# Building a Nanobody Interface on a Chagasin-Domain Protein

A tryptophan in a surface loop is the most distinctive feature of this site. It sits beside a proline and two glutamates, offering a broad aromatic face with negative charge next to it. A nearby strand and loop add a glutamate, an arginine, a phenylalanine and two more acids. A binder must therefore cover a greasy patch while matching a mixture of charges.

The target is a proteinase inhibitor I42 chagasin domain-containing protein from an unclassified member of the Theionarchaea. The binder is a nanobody, a single antibody domain that usually recognizes its target through three loops, CDR1, CDR2 and CDR3. Both the structures and the binding outcomes here are computed estimates, and no experiment has tested them.

Target sequence: MSKINVKTKKEFTISLDASPTTGYTWEARFDETMLQLKEKMFEPHSSAIGGGGIETFTFIPAREGETDIIMHYKRPWEEKVVEEKKFQIFITE

Starting design: QVQLVESGGALVQPGGSLRLSCAASGFTVRSNVMRWYRQAPGKEREWVAGMSSSGDATSYEDSVKGRFTISRDDARNTVYLQMNSLKPEDTAVYYCNVLLEQDYWGQGTQVTVSS

Residues are numbered sequentially along each chain, not by an antibody scheme. On the target, the tryptophan is Trp77, flanked by Pro76, Glu78 and Glu79. The neighboring stretch runs from Glu27 through Arg29 and Phe30 to Glu32. The model does not place the starting design reliably, so its contacts cannot be read. It is the first working design, and each variant below is compared with the working design of its moment.

## R35L and L99M

The first variant changes binder Arg35, in CDR1, to leucine and binder Leu99, in CDR3, to methionine. After R35L and L99M, the binder is predicted to hold on to the target more loosely than the working design does. Neither version has a dependable pose, so the contacts offer no explanation, and the two replacements cannot be separated. The starting design stays in place.

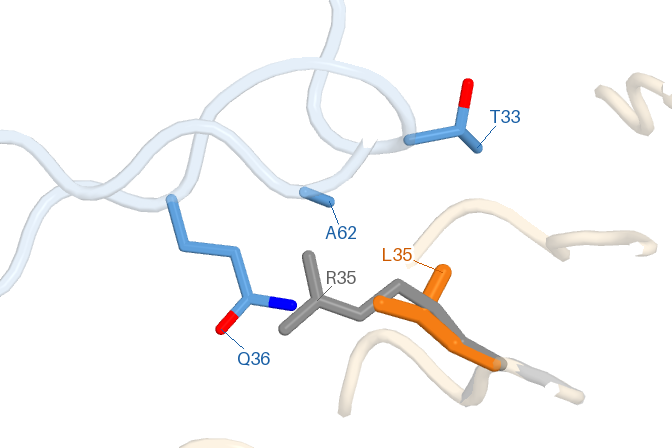
In this close-up of R35L, the old side chain is gray, the new one orange, and target residues Thr33, Gln36 and Ala62 blue. In every panel, a dashed line is a polar contact in that particular model; the text follows the consensus of the predictions, so the two can differ.

## R30S, A57R and Q102S

This variant makes one replacement in each loop: R30S in CDR1, A57R in CDR2 and Q102S in CDR3. Introduce all three and what you get is a large predicted improvement in binding. A readable interface now appears. Arg57 lies against target Trp77, although it also sits near the like-charged Arg75. Ser102 hydrogen-bonds to target Glu32, while Ser30 makes no steady contact. An arginine's long side chain can plausibly cover an aromatic ring, but the gain belongs to the set, not to any one member. All three replacements carry forward.

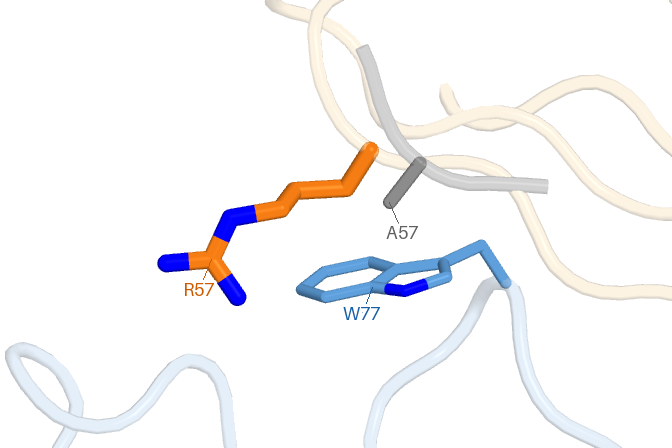
A close-up of A57R with target Trp77.

## D103R

Binder residue 103, in CDR3, goes from aspartate to arginine. Carrying D103R, the binder is predicted to attach to the target more firmly. The old Asp103 only grazes target Glu32, another acid. Arg103 forms a salt bridge with target Glu27 and lies against target Arg29, despite their like charges. Arg57 also moves out of its uneasy closeness to Arg75. Placing a positive charge beside Glu27 is a likely reason for the gain. This variant becomes the working design.

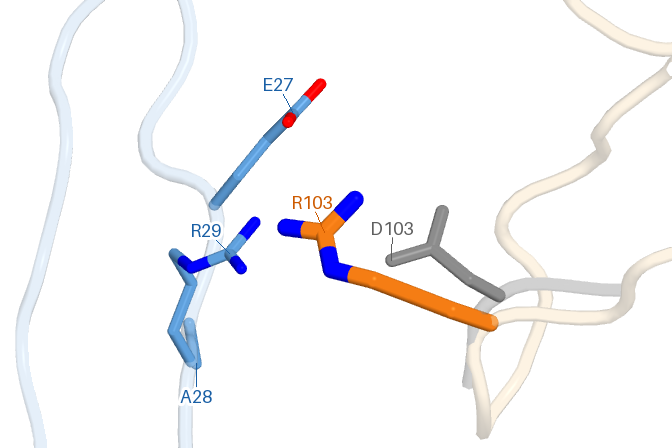
A close-up of D103R with target Glu27, Ala28 and Arg29.

## R35M

Arg35 is tested again, this time with methionine alone. Binding to the target under R35M is predicted to be severely impaired. In the working design, Arg35 forms a salt bridge with target Glu27 and hydrogen-bonds to the backbone of target Pro76, while tolerating nearby Lys74. With methionine, the model no longer settles on a reliable placement. Methionine is uncharged and cannot replace that salt bridge, which probably contributes to the loss. Arg35 stays.

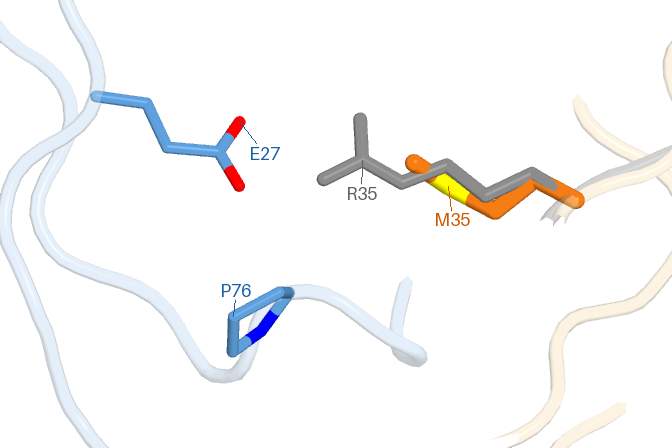
A close-up of R35M, laid onto the earlier design's pose, with target Glu27 and Pro76.

## E101D and R103D

Two CDR3 positions become aspartate together. After E101D and R103D, the binder is predicted to hold on to the target more loosely than the working design does. Residue 101 hardly changes its role, making only slight contact with target Phe30 and Leu37 in either form. At 103, the salt bridge to Glu27 gives way to one with Arg29. One ionic pair replaces another, so the contacts do not fully explain the decline; losing the partner for Glu27 may matter. The working design is unchanged.

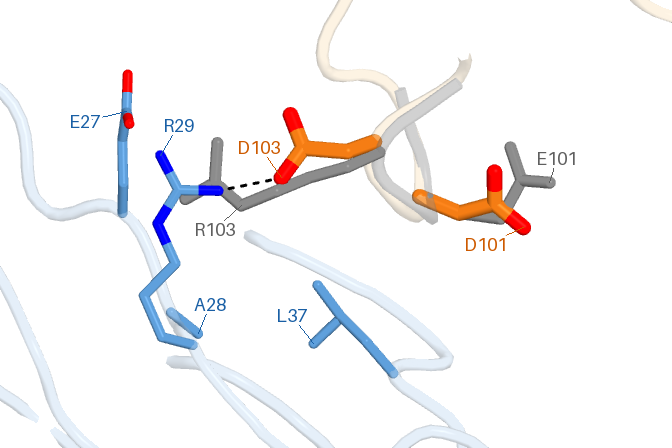
A close-up of R103D and E101D with target Glu27, Ala28, Arg29 and Leu37.

## R57T, S102A and R103Y

This variant replaces three contact residues: Arg57 with threonine, Ser102 with alanine and Arg103 with tyrosine. Introduce them together and what you get is a large predicted decline in binding. The working design has Arg57 against Trp77, Ser102 hydrogen-bonded to Glu32, and Arg103 paired with Glu27. None of the new side chains has a trustworthy position. Losing two positive charges may hurt at this acid-rich site, but the variant cannot divide the blame. None of the three is kept.

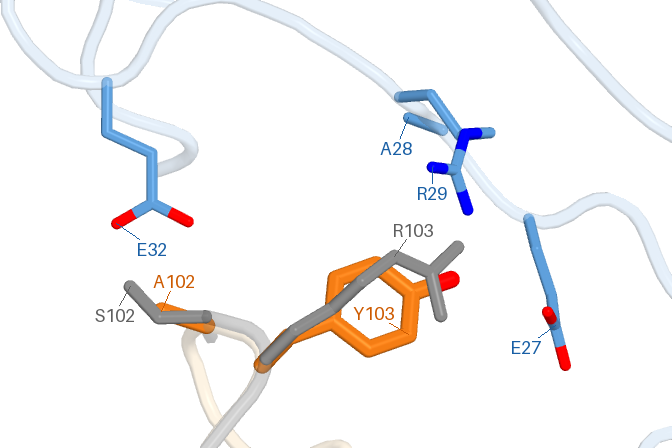
A close-up of R103Y and S102A, laid onto the earlier design's pose, with target Glu27, Ala28, Arg29 and Glu32.

## R35H and T58I

Here Arg35 becomes histidine, and Thr58, in CDR2, becomes isoleucine. Carrying R35H and T58I, the binder is predicted to attach to the target far less firmly. Arg35 gives up its salt bridge with Glu27 and its hydrogen bond to the Pro76 backbone; Thr58 had only a glancing contact with Trp77. Histidine is mostly neutral near physiological pH, so it is a weak stand-in for arginine's charge. The part played by T58I remains unknown, and the working design stands.

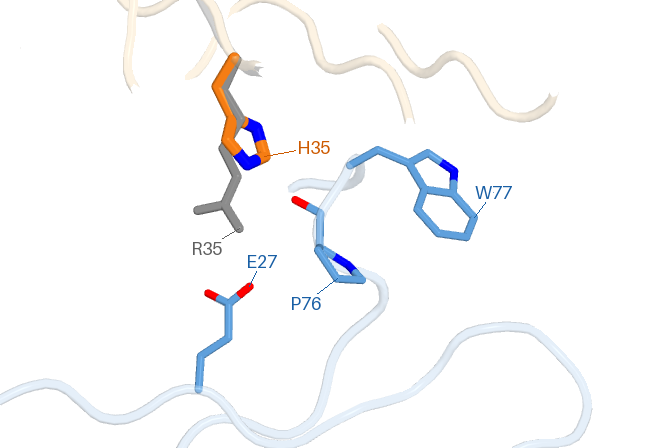
A close-up of R35H, laid onto the earlier design's pose, with target Glu27, Pro76 and Trp77.

## S59H

Ser59, in CDR2, is replaced by histidine. Binding to the target under S59H is predicted to be severely impaired. Ser59 hydrogen-bonds to the backbone of target Trp77 and nestles against both Trp77 and Glu78. His59 has no reliably modeled contacts. Histidine is much larger than serine, so crowding is a plausible cause. Ser59 remains.

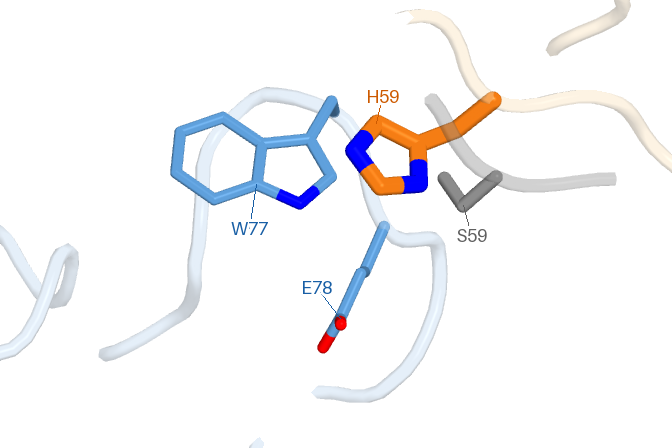
A close-up of S59H with target Trp77 and Glu78.

## R35W and L99I

Arg35 becomes tryptophan while Leu99 becomes isoleucine. After R35W and L99I, the binder is predicted to hold on to the target far more loosely than the working design does. Arg35 again loses its links to Glu27 and Pro76, and Leu99 loses its packing against Glu27. Tryptophan brings bulk and aromaticity but no positive charge, which may be what this spot lacks. The effect of L99I cannot be isolated. Neither replacement is adopted.

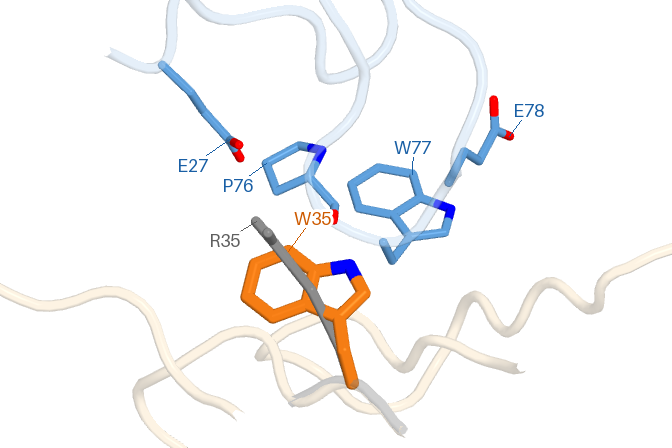
A close-up of R35W, laid onto the earlier design's pose, with target Glu27, Pro76, Trp77 and Glu78.

## E101R

Glu101 is reversed in charge, to arginine. Introduce E101R and what you get is essentially no predicted shift in binding. The glutamate merely grazes Phe30 and Leu37, whereas Arg101 hydrogen-bonds to the backbone of target Lys38 and lies against that residue. The extra contact might be offset by bringing two positive side chains together. Without a gain, the replacement is not carried forward, and Glu101 stays.

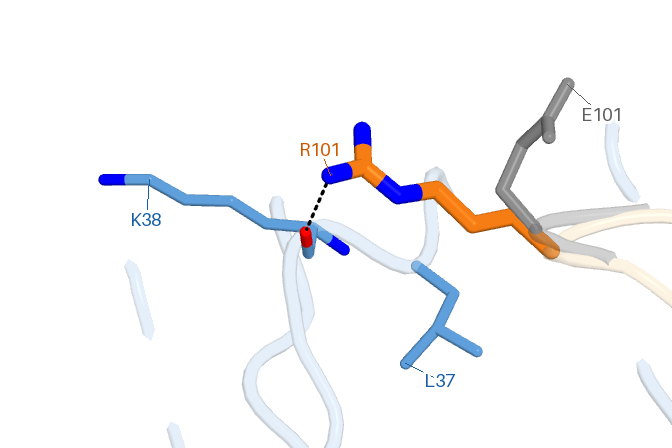
A close-up of E101R with target Leu37 and Lys38.

## E101R, S102Q and R103D

Three neighboring CDR3 residues change at once. Carrying E101R, S102Q and R103D, the binder is predicted to attach to the target far less firmly. Arg101 now makes only slight contact with Phe30, Leu37 and Lys38. Gln102 rests against Glu32 in place of serine's hydrogen bond, and Asp103 pairs with Arg29 instead of Glu27. Binder Arg35 also ends up near the like-charged Arg29. Since E101R alone is nearly neutral, the loss probably involves the other replacements or the combination. The working design holds.

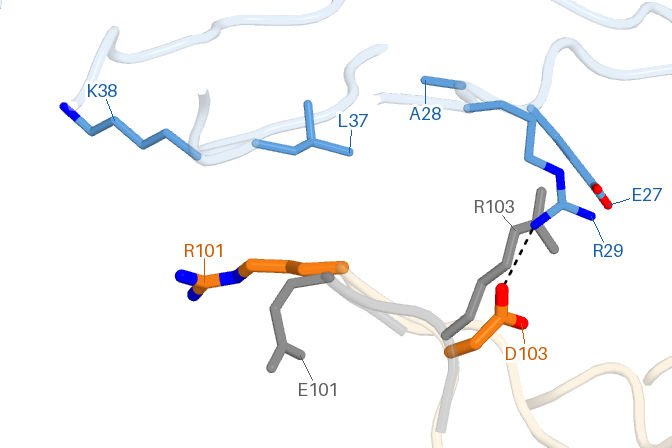
A close-up of R103D and E101R with target Glu27, Ala28, Arg29, Leu37 and Lys38.

## G50R

Gly50, at the start of CDR2, becomes arginine. Binding to the target under G50R is predicted to be severely impaired. The glycine makes only slight contact with Trp77, and the arginine variant has no dependable pose. Glycine has no side chain, so a long, charged one may simply not fit here. Gly50 is retained.

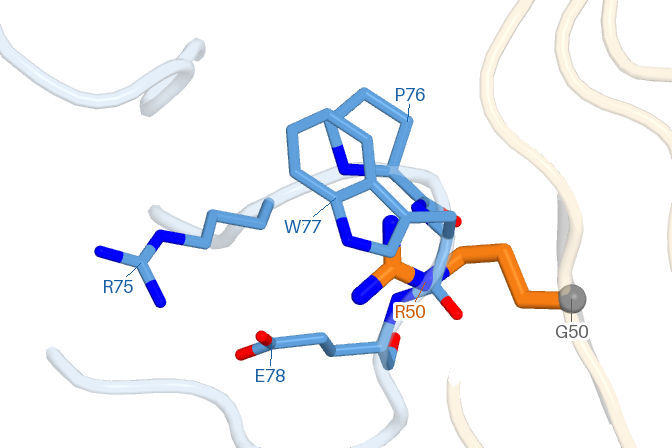
A close-up of G50R, laid onto the earlier design's pose, with target Arg75, Pro76, Trp77 and Glu78.

## S59L

Ser59 is tested with a greasy replacement, leucine. After S59L, the binder is predicted to hold on to the target far more loosely than the working design does. Serine's hydrogen bond to the Trp77 backbone and its packing against Trp77 and Glu78 are no longer seen. Leucine is larger and cannot make a side-chain hydrogen bond, so either difference could contribute. Serine stays at 59.

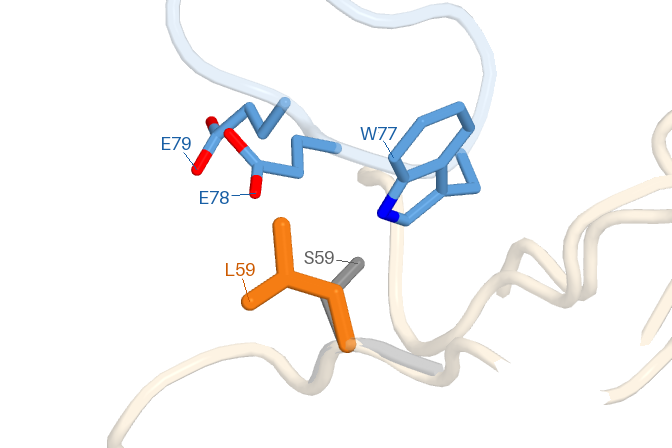
A close-up of S59L, laid onto the earlier design's pose, with target Trp77, Glu78 and Glu79.

## R35N and S102N

Arg35 and Ser102 both become asparagine. Introduce the pair and what you get is a large predicted decline in binding. The working design's Arg35 contacts with Glu27 and Pro76 disappear, as does Ser102's hydrogen bond to Glu32. Asparagine is polar but uncharged, so polarity alone may not be enough at position 35. The share due to S102N is unresolved, and both original residues remain.

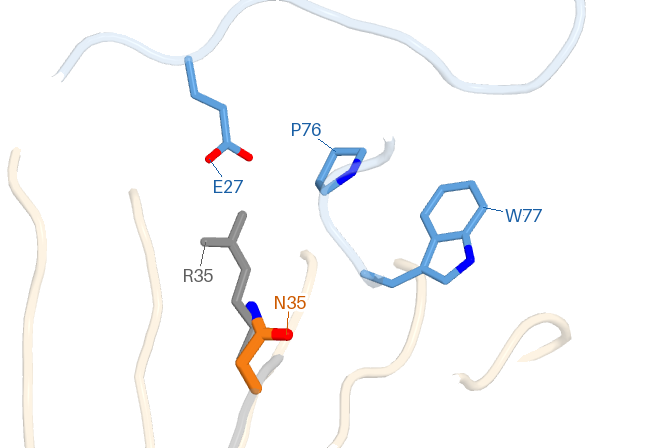
A close-up of R35N, laid onto the earlier design's pose, with target Glu27, Pro76 and Trp77.

## R103Y

This variant tests tyrosine at position 103 by itself. Carrying R103Y, the binder is predicted to attach to the target far less firmly. Arg103 had paired with Glu27 and lain against Arg29; Tyr103 has no reliable contacts. Tyrosine is uncharged here, so it cannot form a salt bridge with either residue. The result also shows that this replacement alone can bring a large loss, without R57T or S102A. Arg103 stays.

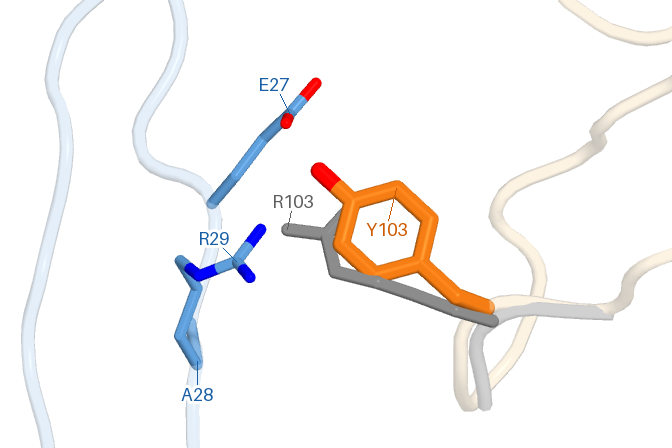
A close-up of R103Y, laid onto the earlier design's pose, with target Glu27, Ala28 and Arg29.

## S31T and E101G

Ser31, in CDR1, becomes threonine, and Glu101 becomes glycine. Binding to the target under S31T and E101G is predicted to be improved. Residue 31 makes no steady contact in either form. Gly101, however, forms a backbone-to-backbone hydrogen bond with target Phe30. Ser102 gives up Glu32 and hydrogen-bonds to the Phe30 backbone through both its own backbone and its side chain, while Leu99 gains packing against Arg29. There are costs: Val33 no longer packs on Trp77, and Arg103 loses its salt bridge with Glu27. Removing a bulky, charged side chain at 101 may allow the closer backbone contact, but the pair was not tested separately. Both replacements join the working design.

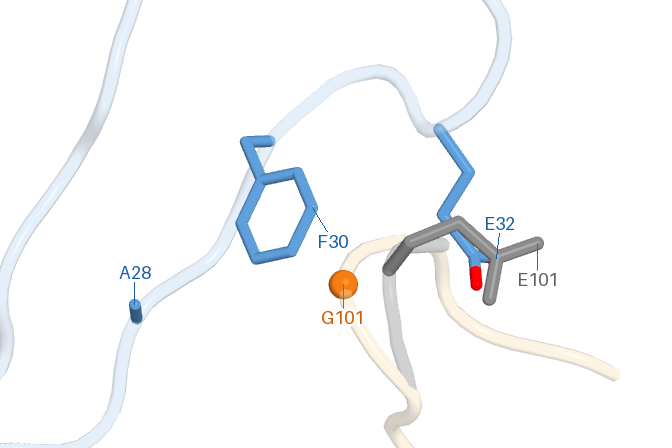
A close-up of E101G, with the old binder laid onto the new pose, and target Ala28, Phe30 and Glu32.

## The best design

The variant with S31T and E101G is the best overall, and it also contains R30S, A57R, Q102S and D103R. It is predicted to bind far better than the starting design, with moderate confidence in its modeled interface.

Final design: QVQLVESGGALVQPGGSLRLSCAASGFTVSTNVMRWYRQAPGKEREWVAGMSSSGDRTSYEDSVKGRFTISRDDARNTVYLQMNSLKPEDTAVYYCNVLLGSRYWGQGTQVTVSS

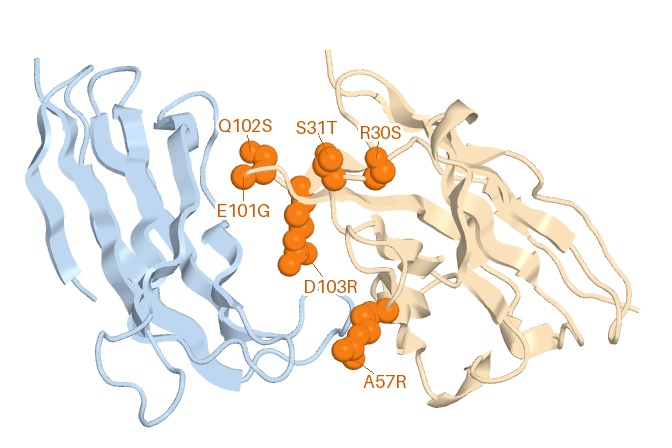
The whole final complex, with the target pale blue, the binder pale orange, and side chains that differ from the start shown as orange spheres.

## What this target wants from a binder

The predictions favor a CDR1 arginine at position 35, where it can pair with Glu27 and reach the Pro76 backbone. Every replacement tried there is predicted to weaken binding, though only methionine was tested alone on a readable pose.

Around Trp77, they favor small residues at 50 and 59. Arginine at 50, and histidine or leucine at 59, each bring a large predicted loss alone. Arginine at 57 lies across the tryptophan and looks useful, but it was never tested in isolation. Framework Trp47 adds packing against Glu78 and Glu79.

In CDR3, arginine at 103 is favored over aspartate and tyrosine. Its value cannot rest solely on the Glu27 salt bridge, because the best design lacks that bridge. Glycine at 101 and serine at 102 accompany the backbone hydrogen bonds to Phe30, while arginine at 101 brings no gain. Leu99 packs on Glu27 and Arg29, and Tyr104 hydrogen-bonds to Glu32. Alternatives at 99 and 102 were tried only in combinations, so their individual effects remain open.

Overall, the predictions favor keeping positive charge at 35 and 103, avoiding bulk at 50 and 59, and letting the CDR3 backbone approach Phe30.